# A minibinder against a CENP-V/GFA domain protein

The target was a CENP-V/GFA domain-containing protein from Alphaproteobacteria, or possibly one domain of it. Its site combined hydrophobic strand residues with loops bearing aromatic rings, prolines and charged groups.

Target sequence: MIEGSCLCGAVRFRVKRMSGIVECHCAMCRKAAGGHAGFFFVAMRNEVSWEGEGELTHHESSPGLVRSFCARCGTAMTGANLKEPDETIILAANALDGDVPARVIAQEFRASKATWFEGHDGAEHFDGPYPGWEKLRP

The starting binder, 67 residues with two helices: GNLRDQEGTPEFDAFQRLHVQMFRLAAMIFFYGDDPGKVSPERLERLEEEFARKLARLEEMQEALEQ

The predicted pose of the binder on its target:
């Protein structure tokens, strides 16, 4: 079981299985995550269970996209999800606890990368959004 | 213009919304492909076709934003 929590512990999730992690450099993701990039993965909603979900607050960061974070400590718990929910949920990898069976598999929106950060990895890099579903394997 | 310079415009917001739709669609294809008894092969094929159409649209939008 894959587990995640906010800094203060008021909000927790458990996930049966997860996608690989996508690292997004767009300005909204940097601001929402509070770092050089945002890190996200996807799960099926019916495979996610929450504790303290009512402690989340929600912000529509652009029309039709909602980001959720702990109202008490500010930890980003999700990425940008469509306002109308569907079968999936985008979750914040920064909230993951312990070792997980996934790595960063792609960096996207690198055209917006912070100039003060010089990181690298083996992941494939994209100036815009990540285009491939076949590479979502952890 | 560079893609970075478009951040904050309505056009960029629509582009990111399409990206989120594609990311979620890709996840459905991934998880259903890992769980073949949960979805018909016909539904999986339709999801793949929808992903290809949205990818083509996303590429068009990116080109327009980068002009």
């Amino acid at each position: 079981m894959i587990e995640g929590s906010c800094l203060c512990g008021a909000v927790r999730f458990r996930v049966k299985r997860m996608s690989g992690i996508v690292e997004c450099h767009c300005a909204m993701c940097r601001k929402a995550a509070g770092g050089h990039a945002g890190f996200f993965f996807v799960a099926m909603r019916n495979e996610v269970s929450w504790e303290g979900e009512g402690e989340l607050t929600h912000h529509e960061s652009s029309p039709g996209l909602v980001r959720s974070f702990c109202a008490r400590c500010g930890t980003a718990m999700t990425g940008a999800n469509l306002k109308e929910p569907d079968e999936t949920i985008i979750l914040a990898a920064n909230a993951l606890d312990g070792d997980v069976p996934a790595r960063v598999i792609a960096q996207e929106f690198r055209a917006s990368k912070a100039t003060w950060f010089e990181g690298h990895d083996g992941a494939e890099h994209f100036d815009g959004p990540y285009p491939g579903w076949e590479k979502l394997r952890p | 213009g560079n893609l970075r310079d478009q951040e904050g415009t309505p056009e960029f917001d629509a582009f990111q919304r399409l990206h989120v739709q594609m990311f979620r669609l890709a996840a459905m294809i991934f998880f259903y492909g890992d769980d073949p008894g949960k979805v018909s092969p016909e539904r999986l094929e339709r999801l793949e076709e929808e992903f290809a159409r949205k990818l083509a649209r996303l590429e068009e939008m990116q080109e327009a934003l980068e002009q």

All structures and binding outcomes here were computed, and none was measured. Each step made several substitutions in the binder and was compared with the baseline, the best design up to that point.

## Along the first helix

The first step put threonine in place of Asp13, which lay against target Ser62 and Pro63, and lysine in place of binder Met28, which grazed target Glu87 and Thr88. The modelled complex seemed more loosely bound. Lys28 formed salt bridges with target Asp86 and Glu87, while Thr13 scarcely reached the old partners. Charge pairs compete with water, so these may have repaid too little.

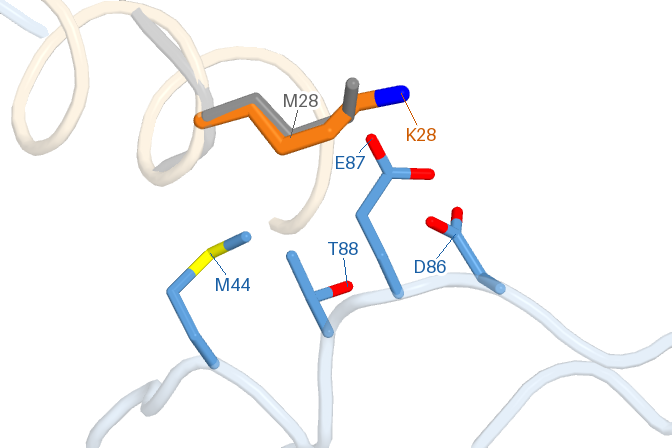
Lysine in place of binder Met28 near target Asp86 and Glu87, with the old side chain gray, the new one orange and target residues blue. Each close-up shows one of several predicted models, with close polar atoms joined by dashes; the discussion ignores those that don't recur across predictions.

Next came leucine in place of Phe15, tyrosine in place of Phe31 and isoleucine in place of Arg43. On the target, Phe15 had touched Phe109 and Pro129, Phe31 had covered Arg17, Met18 and Val42 through Met44, and Arg43 had paired with Glu87. Predicted binding strength persisted, and the baseline stayed. Leu15 kept both partners, Tyr31 traded some packing for hydrogen bonds to the target backbone, and the salt bridge vanished, suggesting it was not essential.

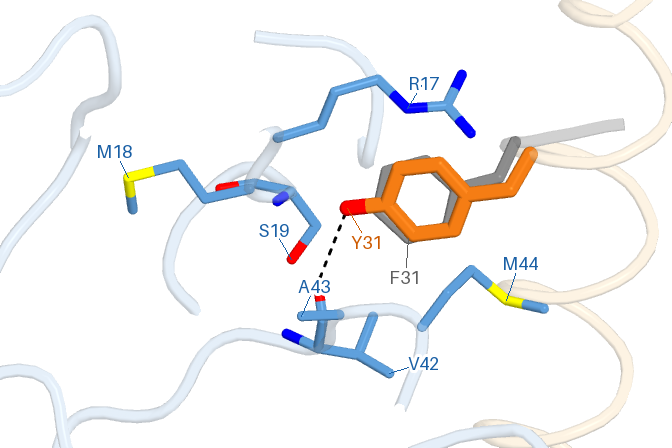
Tyrosine in place of binder Phe31, with target Arg17, Ser19, Val42 and Met44.

Binder Glu7, in the loop before this helix, touched target Cys26 and hydrogen-bonded to Ser112 and the Ala27 backbone, while binder Phe23 sat among target Val22, Val42, Ile90 and Leu136. With lysine in place of Glu7 and leucine in place of Phe23, binding was expected to decrease. Lys7 lost both bonds and approached the like-charged target Lys31, and Leu23 reached only Val42 and Ile90. Either could explain the decline.

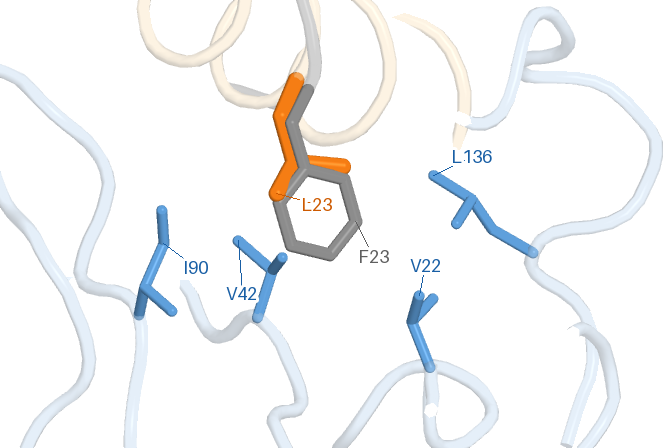
Leucine in place of binder Phe23, among target Val22, Val42, Ile90 and Leu136.

The fourth step combined leucine in place of Glu7, serine in place of Phe31 and tryptophan in place of His19, which had hydrogen-bonded to target Glu108 and touched Phe109 and Pro129. The change was predicted to reduce affinity. Trp19 kept that bond and packed more widely, but Leu7 lacked the glutamate's bonds and Ser31 no longer covered target Val42 through Met44. Those losses probably outweighed any gain.

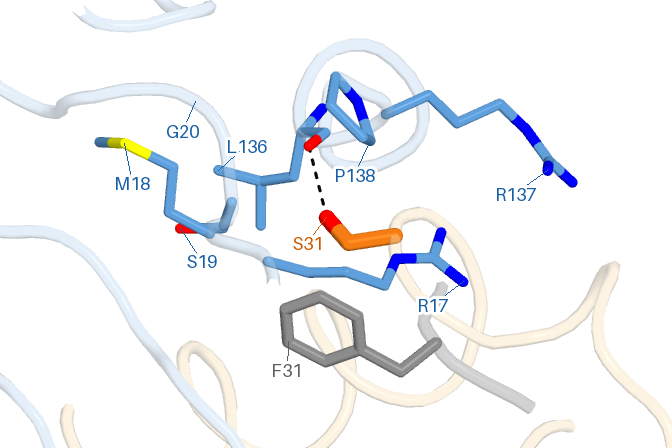
Serine in place of binder Phe31, near target Arg17, Ser19 and Leu136.

Then came proline in place of binder Arg17, arginine in place of Glu48 and phenylalanine in place of Leu55. The old residues had respectively skimmed the target around Leu65, brushed its Trp133 and rested on its Pro131. The prediction was a large setback. Pro17 packed against Leu65 and the other two kept similar contacts, which explained little. Proline lacks the amide hydrogen a helix needs, so I suspect it strained the first helix.

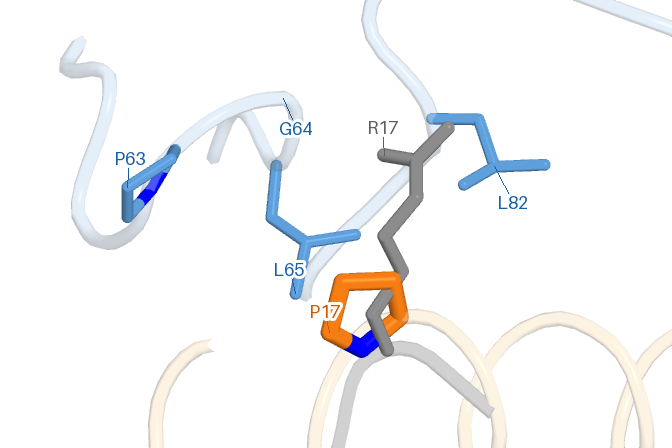
Proline in place of binder Arg17, beside target Pro63, Leu65 and Leu82.

## Around target Phe109 and the acidic patch

The sixth step placed phenylalanine at Leu3, which touched target Phe109, and methionine at Gln16, which only grazed target Cys26, Met28, Leu65 and Phe109. The modelled complex seemed just as tightly bound, and neither substitution was kept. Both new side chains met Phe109, and Phe3 also reached target Gly128. Packing lost by binder Ile29 and Leu55 may have offset this.

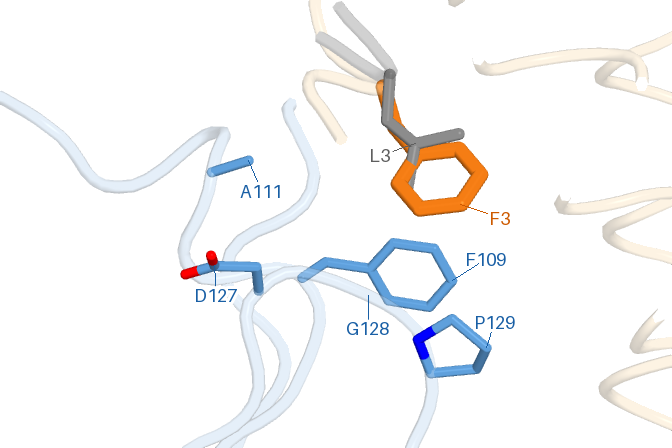
Phenylalanine in place of binder Leu3, with target Phe109 and Gly128.

Binder Arg24 made a salt bridge to target Asp86 and a hydrogen bond to Thr88. Glutamine took its place, alongside leucine in place of Phe51, which lay on target Gly132 and Trp133, and glutamate in place of Gln62, at the fringe near target Pro129. Computed binding strength held, leaving the baseline unchanged. Gln24 hydrogen-bonded to target Asn81, perhaps compensating for the lost bonds. Leu51 still touched Trp133, and Glu62 remained peripheral.

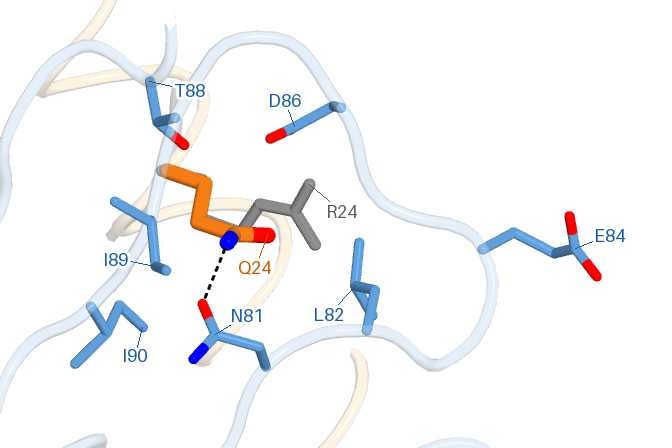
Glutamine in place of binder Arg24, near target Asn81, Asp86 and Thr88.

Leucine in place of Phe12 and isoleucine in place of Leu58 altered residues resting on target Phe109 and Pro129, respectively. Binding was expected to fall below the baseline. Ile58 retained its partner, but Leu12 made no lasting contact, and binder Glu7 slipped off target Cys26 and Ala27. The Phe12 ring may have helped position the binder's opening loop.

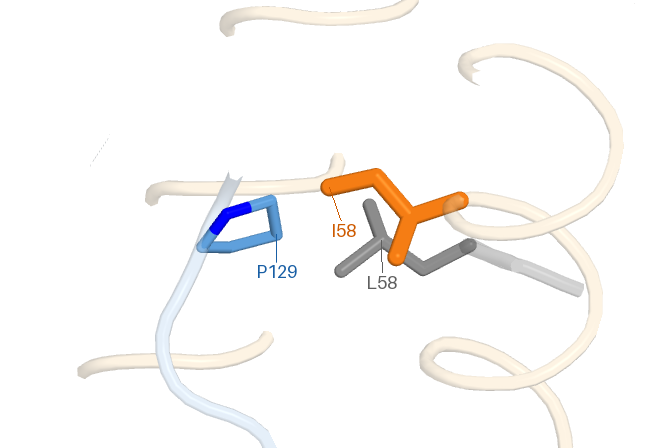
Isoleucine in place of binder Leu58, against target Pro129.

The ninth step put phenylalanine in place of Glu7, the partner of target Ala27 and Ser112, and asparagine in place of Arg43, the partner of target Glu87. This was computed to be an affinity-reducing change. Phe7 touched only target Met28, and Asn43 held nothing steadily. Since losing the Arg43 bridge had been tolerated earlier, the missing Glu7 hydrogen bonds were the likelier cause.

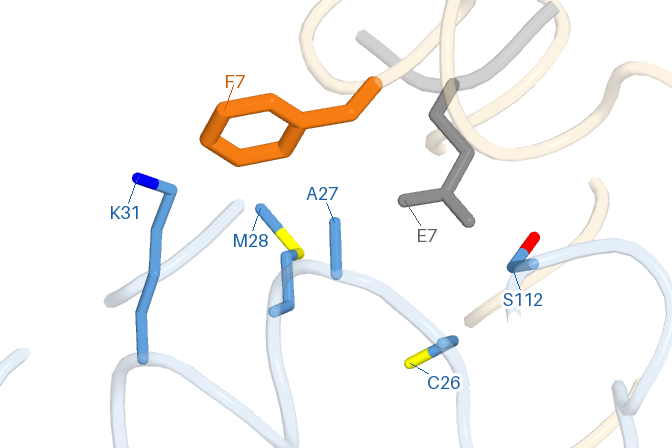
Phenylalanine in place of binder Glu7, with target Ala27, Met28 and Ser112.

## Target Trp133 and the binder's opening loop

Threonine then went in place of the lightly engaged Gln16, phenylalanine in place of His19, which bonded to target Glu108, and aspartate in place of Phe51, beside target Trp133. The computed result was a severe setback. The binder could not be placed reliably, so there were no contacts to read. Phenylalanine cannot supply histidine's hydrogen bond, and aspartate is a poor replacement for aromatic packing, so both were plausible culprits.

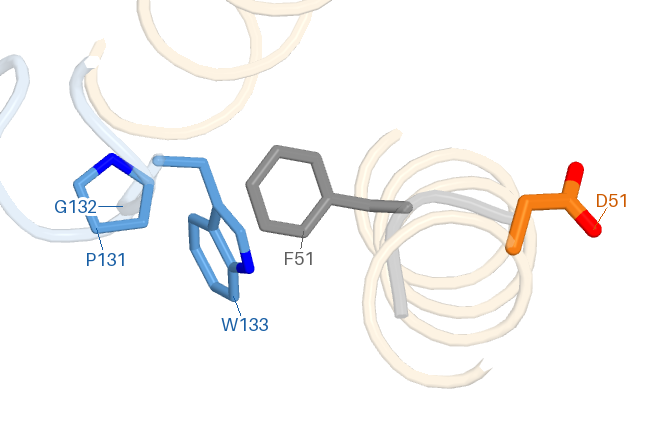
Aspartate in place of binder Phe51, laid onto the baseline pose near target Pro131, Gly132 and Trp133.

The following step put leucine in place of Asp13, by target Ser62 and Pro63, and tyrosines in place of Glu48 and Phe51, both near target Trp133. The predicted complex seemed about as tight as the baseline, which was retained. Both tyrosines lay against Trp133, and Tyr51 hydrogen-bonded to the target backbone there and at Pro131, while Leu13 touched only Ser62. Gains and losses may have cancelled.

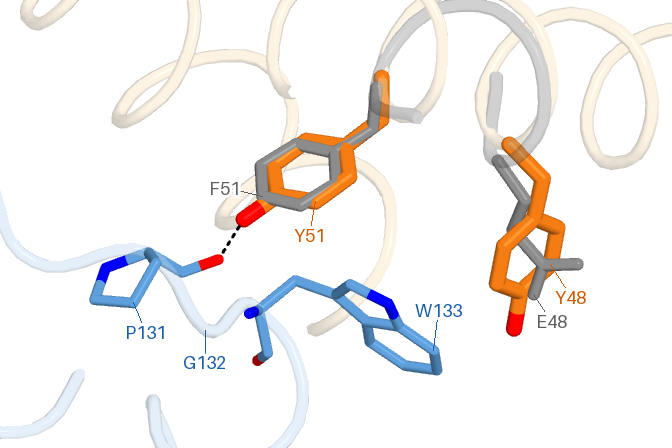
Tyrosines in place of binder Phe51 and Glu48, with target Pro131 and Trp133.

Tyrosine in place of Leu3, alanine in place of Glu7 and methionine in place of Phe12 changed two neighbours of target Phe109 and the link to target Ala27 and Ser112. Predicted binding strength shrank. Tyr3 stayed on Phe109, but neither Ala7 nor Met12 kept a stable contact, which probably loosened this end of the binder.

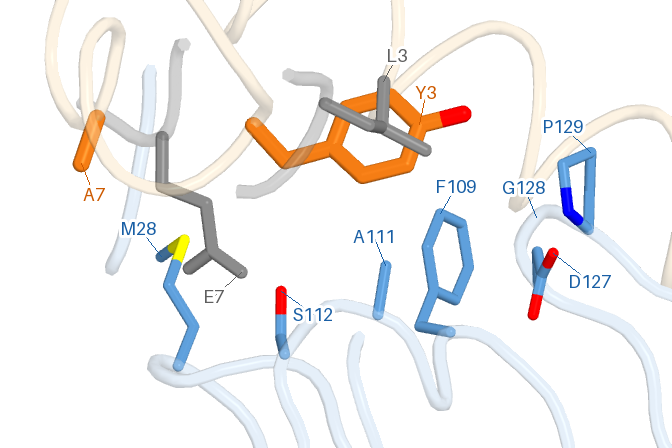
Tyrosine in place of binder Leu3 and alanine in place of Glu7, near target Met28, Phe109 and Ser112.

Next were threonine in place of Arg4, phenylalanine in place of Asp13 and valine in place of Leu58. Their target partners had been Ser112, Ser62 with Pro63, and Pro129, respectively. Binding was expected to decrease. Thr4 gained hydrogen bonds to target Ala111 and Ser112, and Phe13 added target Met28, but the shorter Val58 hardly reached Pro129 and binder Phe12 left Phe109. The lost packing may have mattered more than the additions.

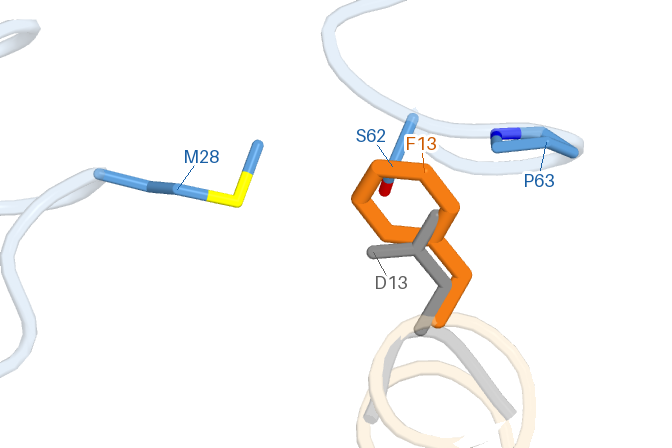
Phenylalanine in place of binder Asp13, with target Met28, Ser62 and Pro63.

## The target strands and the patch by Leu65

The fourteenth step put methionine in place of Leu3 and lysines in place of Arg4 and binder Ala27, which had touched target Phe109, Ser112 and Val42, respectively. The change was predicted to reduce affinity sharply. No dependable binding geometry emerged. The first two substitutions were conservative, so my suspicion falls on Lys27, a long, charged side chain where a methyl group had met a hydrophobic strand.

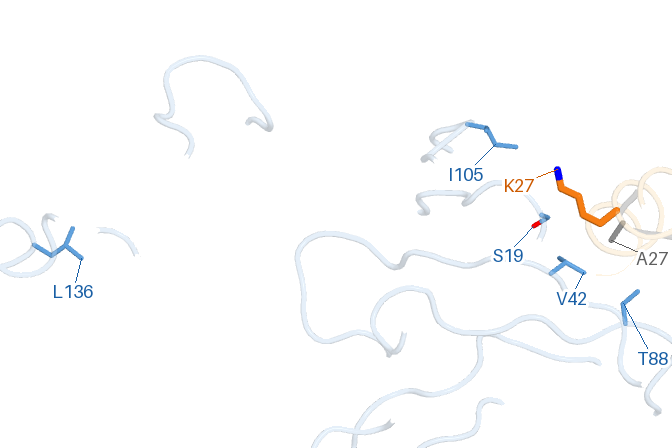
Lysine in place of binder Ala27, near target Ser19, Val42 and Leu136.

Phenylalanine in place of Gln16, leucine in place of binder Met28 and phenylalanine in place of Glu48 came next. All three old residues had made only glancing contact, near target Leu65, Thr88 and Trp133, respectively. The prediction was an improvement, and this became the baseline. Phe16 settled against target Cys26, Met28, Leu65 and Phe109, Leu28 against target Met44, Glu87 and Thr88, and Phe48 against Trp133. Filling loose spots with hydrophobic side chains, without losing contacts elsewhere, probably helped, though no substitution was tested alone.

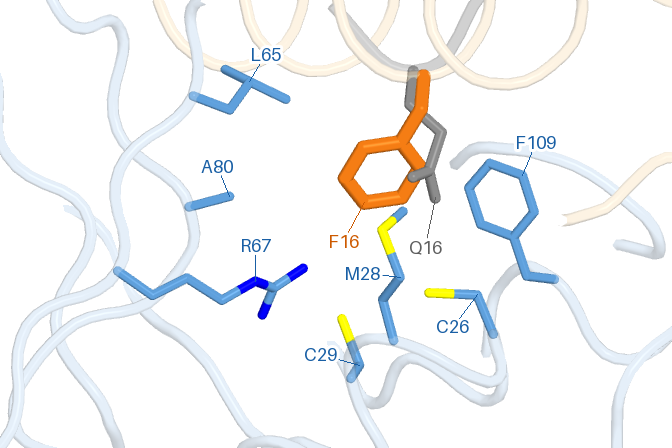
Phenylalanine in place of binder Gln16, among target Cys26, Met28, Leu65 and Phe109.

## The aromatic contacts and target Glu108

On that baseline, leucines went in place of Phe12, which touched target Phe109, and Phe51, which touched target Gly132 and Trp133. The modelled complex seemed less tightly bound. Leu12 again lost its hold, and although Leu51 still met Trp133, binder Ile29 and Phe48 came away from it. The echo of the eighth step suggested that leucine was too short for position 12.

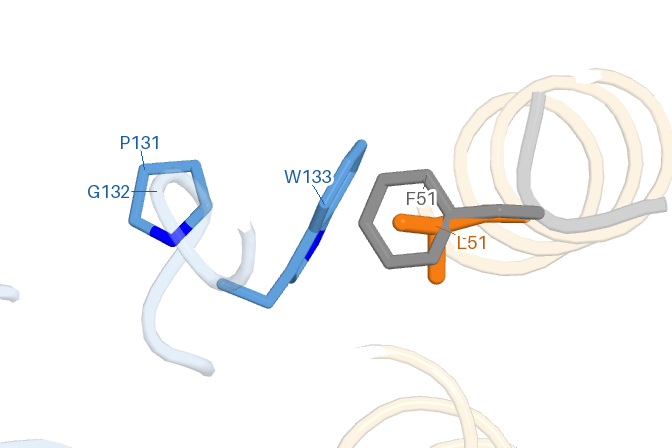
Leucine in place of binder Phe51, beside target Gly132 and Trp133.

Tyrosines then replaced Phe16, in the target's Leu65 patch, and Phe31, by its Met44, while tryptophan replaced Phe30, which lay along target Leu136 through Pro138. Predicted binding strength persisted, and none was carried forward. Tyr16 kept its packing and hydrogen-bonded to target Arg67, and Trp30 reached target Met18 and Ser19. However, Tyr31 packed less widely and binder Asp35 lost its salt bridge to target Arg17, plausibly an even trade.

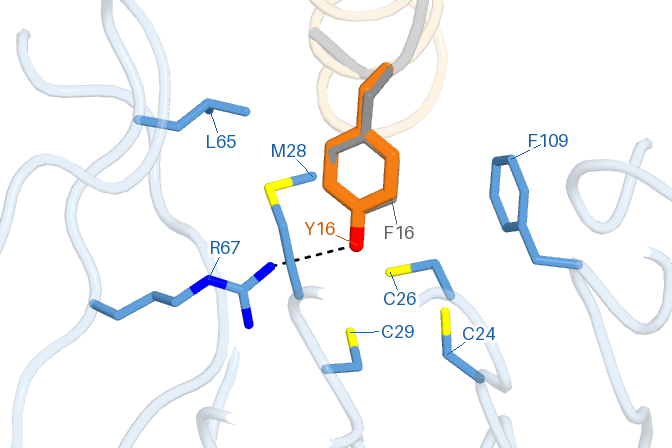
Tyrosine in place of binder Phe16, with target Cys26, Leu65, Arg67 and Phe109.

Asparagine in place of His19, which engaged target Glu108, Phe109 and Pro129, was paired with leucine in place of Phe51, on target Gly132 and Trp133. Binding was expected to increase relative to the baseline, and both were kept. Asn19 preserved the Glu108 hydrogen bond and the Pro129 contact, while Leu51 only brushed Trp133. Those thinner contacts did not explain the gain. Binder Val20 and Phe23 newly reached target Ala80 and Phe40, so the first helix may have seated better.

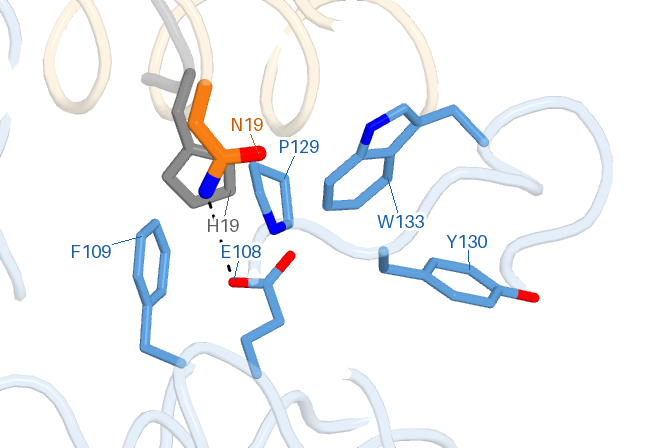
Asparagine in place of binder His19, near target Glu108, Phe109 and Pro129.

## The whole interface

That step gave the best design, predicted to bind far better than the start. It carried the substitutions to Phe16, Asn19, Leu28, Phe48 and Leu51.

Final sequence: GNLRDQEGTPEFDAFFRLNVQMFRLAALIFFYGDDPGKVSPERLERLFEELARKLARLEEMQEALEQ

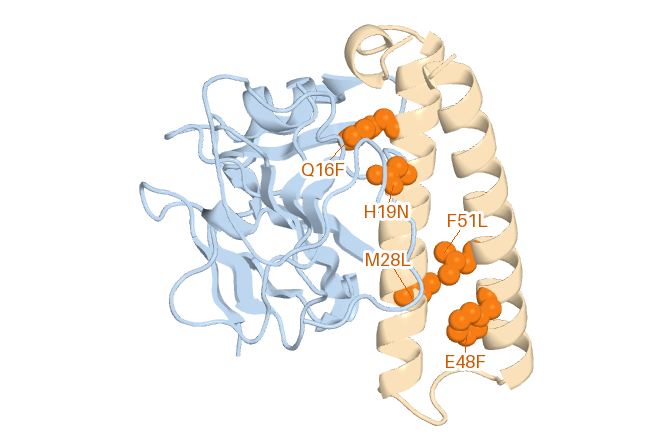
The final complex, with the target pale blue, the binder pale orange and side chains that differ from the start as orange spheres.

The predictions favored a first helix with a broad hydrophobic face: binder Phe12 against target Phe109, an aromatic ring at 16 in the Leu65 patch, Phe23 and an aromatic at 31 on the target strands, a small residue at 27 and leucine at 28. They also favored two polar links, binder Glu7 to target Ala27 and Ser112, and a compact hydrogen-bond donor at 19 for target Glu108. On the second helix, Leu55 and Leu58 covered target Pro131 and Pro129, while position 51 accepted phenylalanine, tyrosine or leucine. Phe48 made no firm contact in the final model, and the salt bridges from binder Arg24 and Arg43 appeared negotiable.

Because substitutions always came in groups, each preference remains an inference. With that caution, the predictions argued against replacing binder Glu7 or Phe12, shrinking Phe23 or Leu58, putting proline within the first helix, or introducing charge at positions 27 and 51.